# A nanobody against an actinomycete glyoxalase-like domain protein

This site on a glyoxalase-like domain protein from Actinomycetes poses a problem of mixed chemistry. Leucine, valine, proline and phenylalanine side chains lie among charged residues and polar backbone groups, spread over a helix, strands and loops. A binder has to cover the nonpolar surface while giving hydrogen-bond partners to the polar groups that it takes out of water.

Target sequence: MSNSNSARVTLLVLYTPQLDECRRFYENLGLRFTPERHGQGPDHYAAVLDDGTVFELYPARPDRRTDDLRLGLAIDGTTAVPPLAQGRHLLTDPDGRTVEVHAS

Starting nanobody: QVQLVESGGGLVQAGGSLRLSCAASGNISSNYIVGWYRQTPGSQRELVATIDSLDGEFAGNTNYVDSVKGRFTISGDNAKNTVYLQMSSLKPEDTAVYYCNLWQFYLGKGNPDEYWGQGTQVTVSS

Structure prediction before any mutation:
Amino acid sequence: MSNSNSARVTLLVLYTPQLDECRRFYENLGLRFTPERHGQGPDHYAAVLDDGTVFELYPARPDRRTDDLRLGLAIDGTTAVPPLAQGRHLLTDPDGRTVEVHAS
Amino acid sequence: QVQLVESGGGLVQAGGSLRLSCAASGNISSNYIVGWYRQTPGSQRELVATIDSLDGEFAGNTNYVDSVKGRFTISGDNAKNTVYLQMSSLKPEDTAVYYCNLWQFYLGKGNPDEYWGQGTQVTVSS
Repeated sequence: MSNSNSARVTLLVLYTPQLDECRRFYENLGLRFTPERHGQGPDHYAAVLDDGTVFELYPARPDRRTDDLRLGLAIDGTTAVPPLAQGRHLLTDPDGRTVEVHAS
Repeated sequence: QVQLVESGGGLVQAGGSLRLSCAASGNISSNYIVGWYRQTPGSQRELVATIDSLDGEFAGNTNYVDSVKGRFTISGDNAKNTVYLQMSSLKPEDTAVYYCNLWQFYLGKGNPDEYWGQGTQVTVSS
């Protein structure tokens, strides 16, 4: 029996003191960021994933960064940096978060 | 800087076994991926197997290309900063120069660094 949940993730925001380094890390996995700014708020980056989920990187002081978060991403391993063999990989982003990558 | 030194290559008859070692020295981070690649003359290096290290531990994340599954096993020894490739049931088509590759990740840095060893020859005679 399929038991789908009607809710879905539409937005994820990572706060980081290392905005450009995090952008490079996730771009190496295949995300494509555009710079954004909303009104008087800080400059940040946004990527729209294949399912429409918006993944954003926001600047923060070190004590205000997103912590204790594990992300799962499905990516094309052949174009990633580093190139990733088909299968599961556990990587650490520049802020120390575990990123579980499922490379195809 | 990181240096990788492969050893354990040699001449072996088909059906035989060899164990390759890749010893890493220098500033090794706690998060890295070690891969064994192989290359025959006139071809590009091809992946054989990878093993991931997270927080200084080999966490059992191993990946193999189909042509070596069930015959080759990749493993690591954190205390020696060494990764092994145990090769069994060797075939003449496994003849190649085997290279150790390391990609490592750093806190504070978005781009990983890549390192290669100099290679070790494996020759499987029929």

Numbering runs sequentially along each chain and follows no antibody scheme. All structures and binding outcomes here are computed, and none is measured.

In the starting design, the binder's CDR3 sets Trp103, Phe105 and Pro112 around target Pro82, while Gly108, Gly110 and Asn111 supply hydrogen bonds. CDR1 and CDR2 meet the target strand from His89 to Thr92, and framework residues reach target Ala85 and Arg88. Each variant is made from the working design, the best so far, and is compared with it.

## CDR3 and the target helix

The first variant carries F105L in CDR3, and its predicted binding is far weaker. Binder Phe105 rests against target Phe25, Pro82 and Leu91, a nonpolar patch where helix, loop and strand meet. With leucine, the nanobody has no reliable placement. Leucine is still hydrophobic, but probably lacks the reach and flat face needed to span the patch.

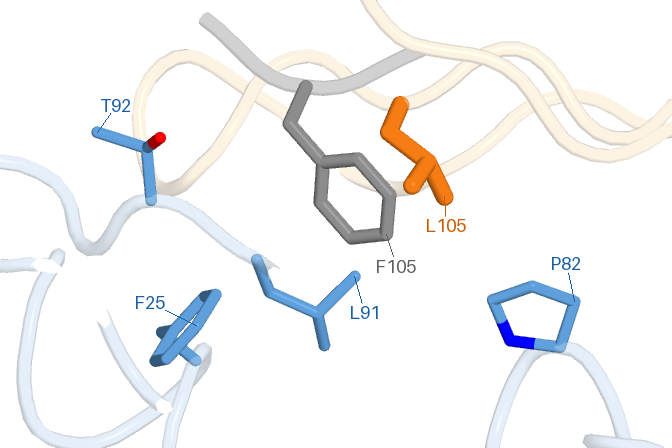
F105L beside target Phe25, Pro82, Leu91 and Thr92, with the old side chain in gray, the new one in orange and target residues in blue. The close-ups each come from a single predicted structure, whose polar contacts are dashed; some don't hold up in repeat predictions, and the text doesn't count them.

G110D, in the same loop, also makes predicted binding much weaker. The backbone of binder Gly110 hydrogen-bonds to Glu21 and Asn28 on the target helix, whereas the aspartate variant gives no trustworthy complex. An added side chain may crowd this close approach, and a negative charge near Glu21 could add to the cost.

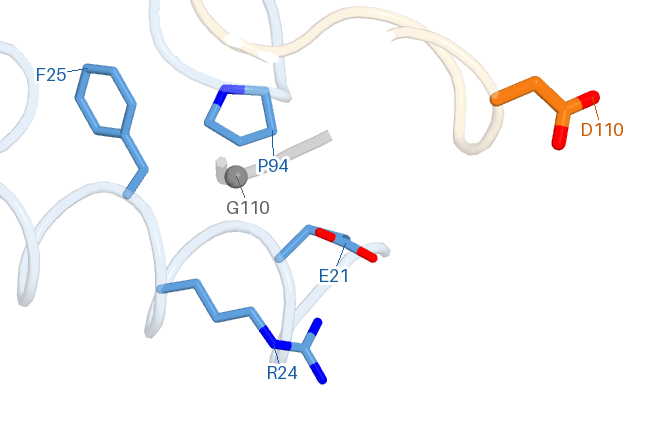
G110D laid onto the earlier design's pose, with target Glu21, Arg24, Phe25 and Pro94.

## The target strands and the rim of the interface

With L54Y in CDR2, predicted binding is stronger, and this variant becomes the working design. Binder Leu54 contacts only target Leu90. Tyrosine keeps that contact, extends to Leu91 and Thr98, and hydrogen-bonds to Thr98. Binder Asn31 also gains a hydrogen bond to the backbone of target Leu90. A ring with a polar tip seems well suited to a surface where leucines adjoin a threonine.

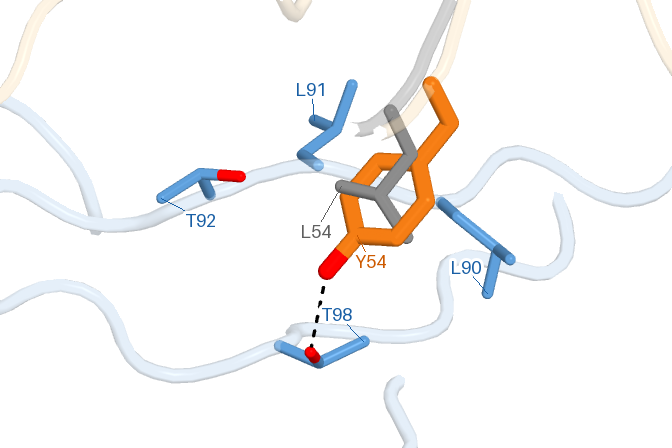
L54Y with target Leu90, Leu91, Thr92 and Thr98.

Predicted binding is far weaker with L107T in CDR3. Binder Leu107 only grazes the target stretch from Thr92 to Gly96, yet threonine leaves the binding mode uncertain. Such light contacts do not explain so large a loss. One possibility is that leucine helps position binder Gly108, whose backbone bonds to that of target Pro94.

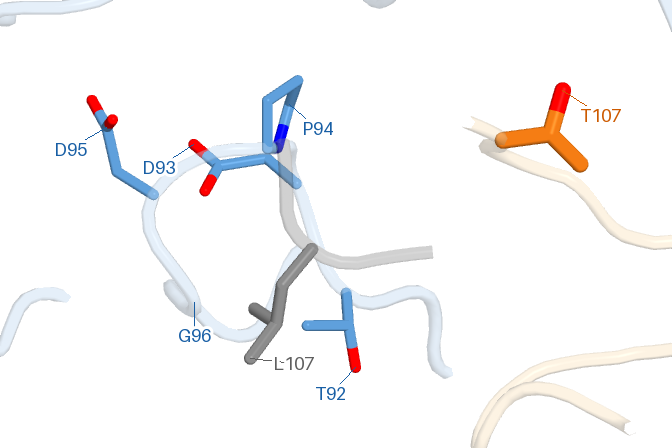
L107T superimposed on the earlier design's pose, beside target Thr92 through Gly96.

The CDR3 mutation D113E gives much weaker predicted binding. Binder Asp113 has no persistent contact with the target, and the glutamate variant cannot be placed with confidence, so the contacts offer no explanation. Because the charge is unchanged, the extra methylene may be upsetting the loop's own geometry.

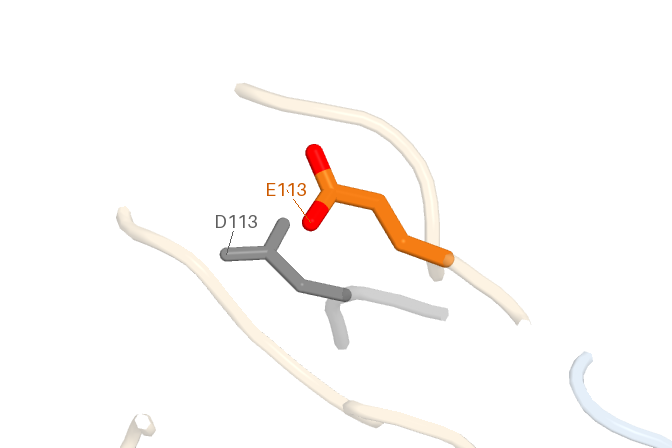
D113E, with no target residue near enough to be drawn.

In CDR1, I33N leaves predicted binding far weaker. Binder Ile33 lies against target Leu91 in the starting design, but in the working design it only brushes Pro82, Leu84, His89 and Leu91. No dependable complex emerges with asparagine. These surroundings are mostly nonpolar, so an amide might give up water without finding suitable partners.

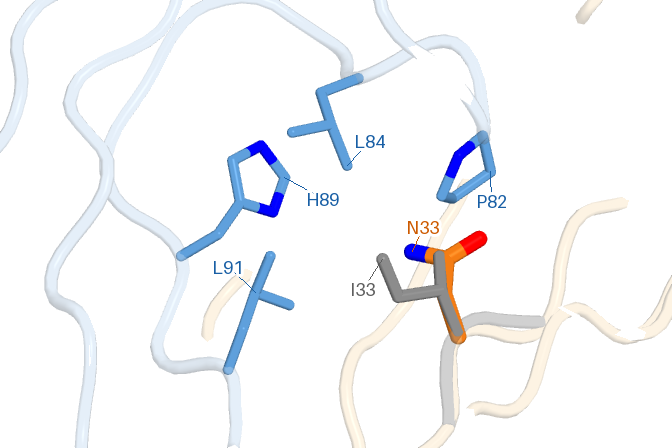
I33N overlaid on the earlier design's pose, among target Pro82, Leu84, His89 and Leu91.

At the same position, I33Y makes predicted binding weaker. Tyrosine goes beyond isoleucine's light touch, settling against target Leu84 and His89 and hydrogen-bonding to the backbone of Ala85. However, binder Asn31 loses its packing with target Leu91 and its bond to the Thr92 backbone. The larger residue appears to gain its contacts at the expense of more useful ones nearby, and Ile33 stays.

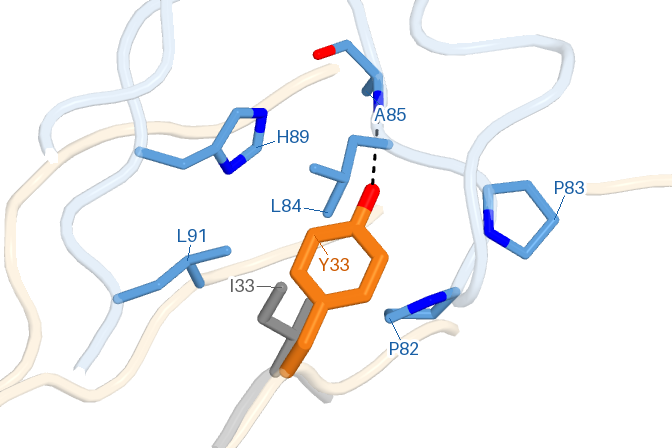
I33Y with target Pro82, Pro83, Leu84, Ala85, His89 and Leu91.

## CDR3 along the target loops and helix

For P112V, predicted binding is much weaker. Binder Pro112 sits against target Val81 and Pro82, and the valine variant has no well-defined position on the target. Valine offers a similar amount of nonpolar surface, which suggests that proline's ring shape or its restraint on the backbone is what counts.

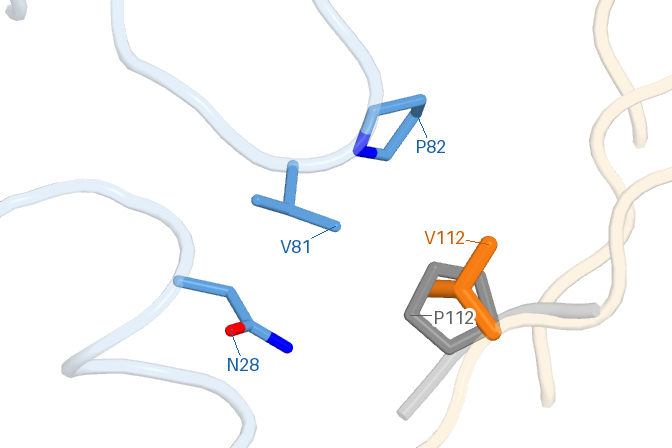
P112V laid onto the earlier design's pose, near target Asn28, Val81 and Pro82.

G110S yields far weaker predicted binding. Glycine's backbone bonds to target Glu21 and Asn28 give way to a complex too uncertain to interpret. Serine is small and neutral, so charge alone cannot account for the losses at this position. The loop may need a backbone conformation that glycine adopts most easily, or there may be no room for a side chain.

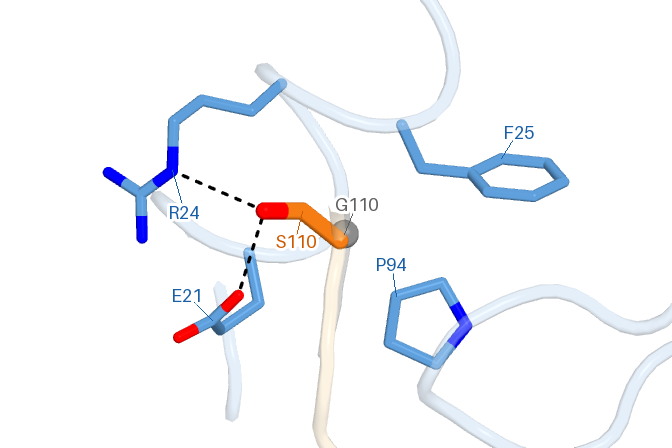
G110S with target Glu21, Arg24, Phe25 and Pro94.

The L107M variant is predicted to bind much more weakly. Methionine keeps the nonpolar character and approximate size of the leucine that skims target Thr92 to Gly96, but it produces no credible arrangement of the two proteins. Hydrophobicity alone seems insufficient, and leucine's branched shape may matter.

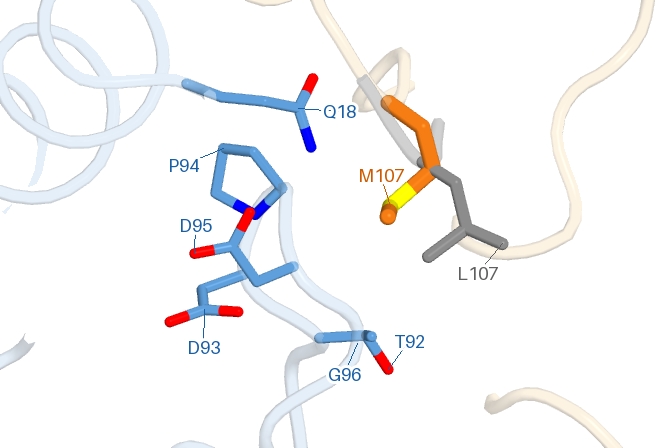
L107M with target Gln18 and the stretch from Thr92 to Gly96.

L107F puts an aromatic ring there, and predicted binding is again far weaker. The modelled complex is too doubtful to show what replaces leucine's glancing contacts around target Pro94. Smaller, more flexible and bulkier side chains all fare poorly, which points to a specific steric role for binder Leu107 that its target contacts do not reveal.

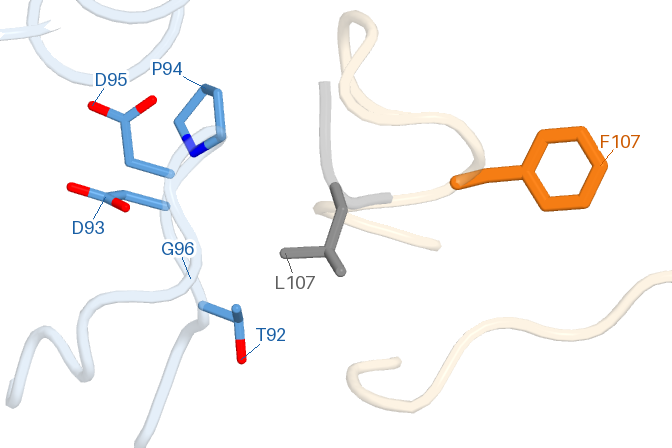
L107F superimposed on the earlier design's pose, alongside target Thr92 through Gly96.

Much weaker predicted binding follows P112Y. Where proline fits against target Val81 and Pro82, tyrosine leaves the nanobody without a convincing placement. The large ring may be hard to accommodate, but the simpler inference, which also covers valine, is that CDR3 depends on proline's geometry.

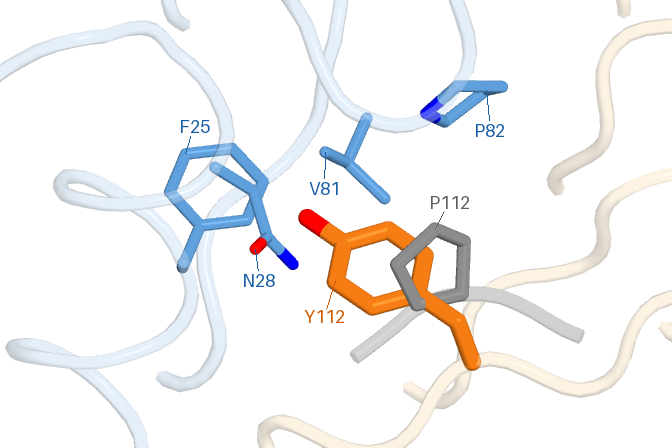
P112Y with target Phe25, Asn28, Val81 and Pro82.

With G110N, predicted binding is far weaker. No reliable structure shows whether the backbone bonds to target Glu21 and Asn28 survive. Asparagine tolerates some of the backbone angles typical of glycine, yet fares poorly here, as do aspartate and serine. The approach to the helix probably favors having no side chain at all.

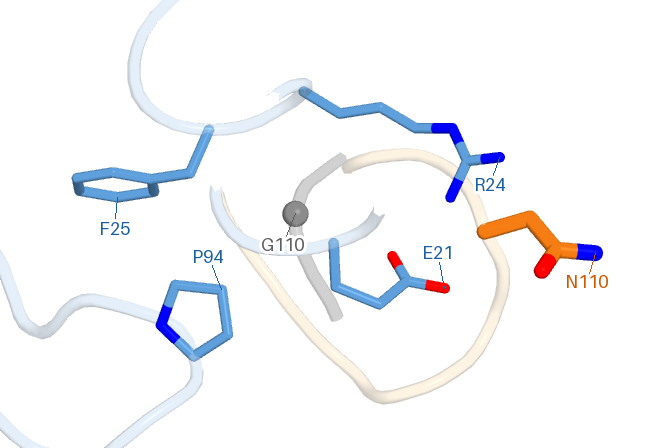
G110N overlaid on the earlier design's pose, facing target Glu21, Arg24, Phe25 and Pro94.

## The binder loops around target His89 and Leu91

Back in CDR1, I33R makes predicted binding much weaker. Arginine brings a long, charged side chain to the spot where isoleucine lightly meets target Pro82, Leu84, His89 and Leu91, and the resulting binding mode is unresolved. Together with asparagine and tyrosine, it suggests that this space suits a compact nonpolar residue. The working design still carries only L54Y.

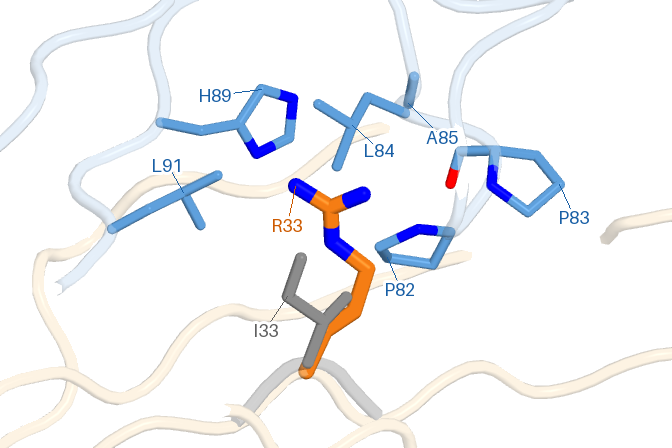
I33R laid onto the earlier design's pose, with target Pro82 through Ala85, His89 and Leu91.

Y106V in CDR3 gives stronger predicted binding and joins L54Y in the working design. Binder Tyr106 makes only marginal contact with target Pro94, and valine has no lasting target contact, so the contacts do not explain the gain. A smaller, beta-branched residue may favor the bound shape of the loop between binder Phe105 and Leu107.

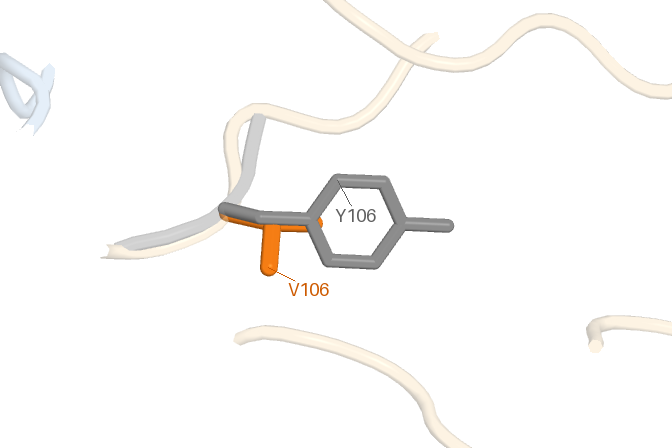
Y106V, with no target residue close enough to appear.

Next door, F105V leaves predicted binding far weaker than that of the new working design. Valine holds none of phenylalanine's contacts with target Phe25, Pro82 and Leu91. The nanobody shifts, and binder Asn31 loses both its packing and a hydrogen bond with target Thr92. Taken with F105L, this suggests that the aromatic ring anchors the binder and helps keep CDR1 aligned with the strand.

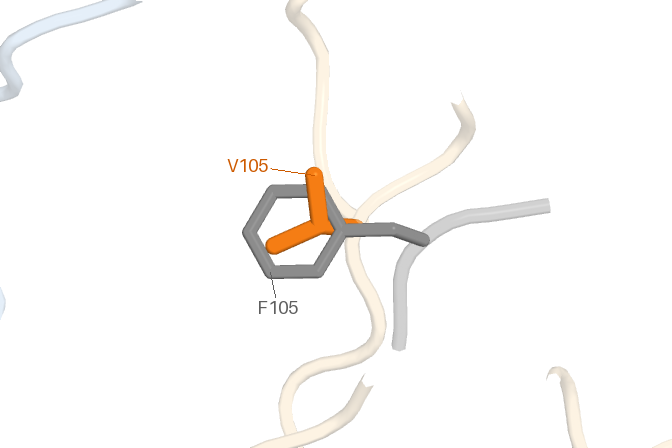
F105V with the old binder laid onto the new pose and no target residue within drawing range.

In CDR2, D52N results in weaker predicted binding, so aspartate is retained. Binder Asp52 lies against target His89 and hydrogen-bonds to it, while asparagine bonds to the backbone of Leu90. Binder Asn31 meanwhile loses its bonds to the target backbone at Leu90 and Thr92, along with its packing against Leu91. The carboxylate may be the better partner for histidine, and the new amide may compete with Asn31 for the strand.

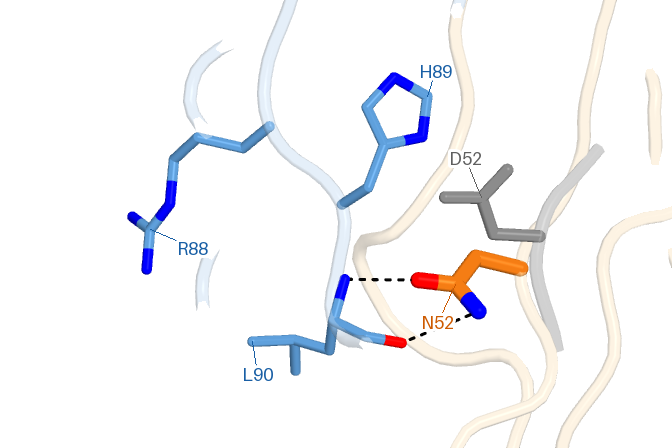
D52N with target Arg88, His89 and Leu90.

## The interface as a whole

The best design overall carries L54Y and Y106V. Its predicted binding is far stronger than that of the starting nanobody, and its interface is modelled with confidence.

Final sequence: QVQLVESGGGLVQAGGSLRLSCAASGNISSNYIVGWYRQTPGSQRELVATIDSYDGEFAGNTNYVDSVKGRFTISGDNAKNTVYLQMSSLKPEDTAVYYCNLWQFVLGKGNPDEYWGQGTQVTVSS

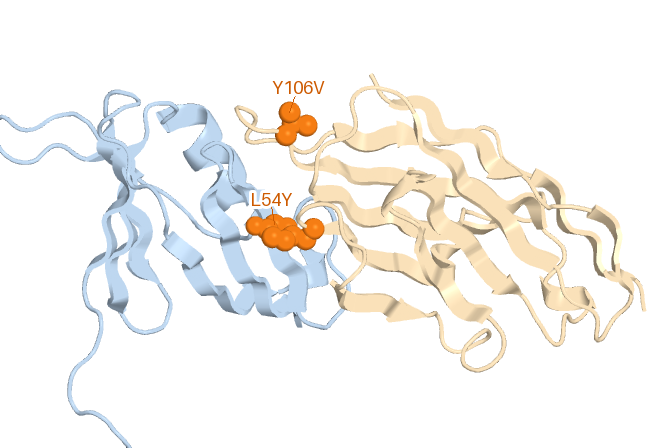
The whole final complex, with the target in pale blue, the binder in pale orange and the side chains that differ from the start as orange spheres.

The predictions favor a binder that covers the target's nonpolar patch with rings: Phe105 across target Phe25, Pro82 and Leu91, and Trp103 and Pro112 against target Val81 and Pro82. Glycine at binder position 110 presents its backbone to target Glu21 and Asn28. Binder Gly108 bonds to target Pro94, Asn111 to target Asn28, and framework Asn63 to the backbone of target Gln86, although these positions, like Trp103, are untested by mutation.

Along the strands, the favored residues are tyrosine at binder position 54, which combines packing with a hydrogen bond to target Thr98, and aspartate at 52, facing target His89. Binder Asn31 engages target Leu90 through Thr92, and every variant seen to loosen that hold has weaker predicted binding. At the rim, the predictions prefer isoleucine at binder position 33, leucine at 107 and valine over tyrosine at 106.

The binder changes they disfavor are smaller aliphatic residues at 105, a side chain at 110, loss of proline at 112, polar or bulky residues at 33 and a neutral amide at 52. Sparse contact does not mean that a position is free to vary, since even conservative replacements of binder Leu107 and Asp113 make predicted binding far weaker.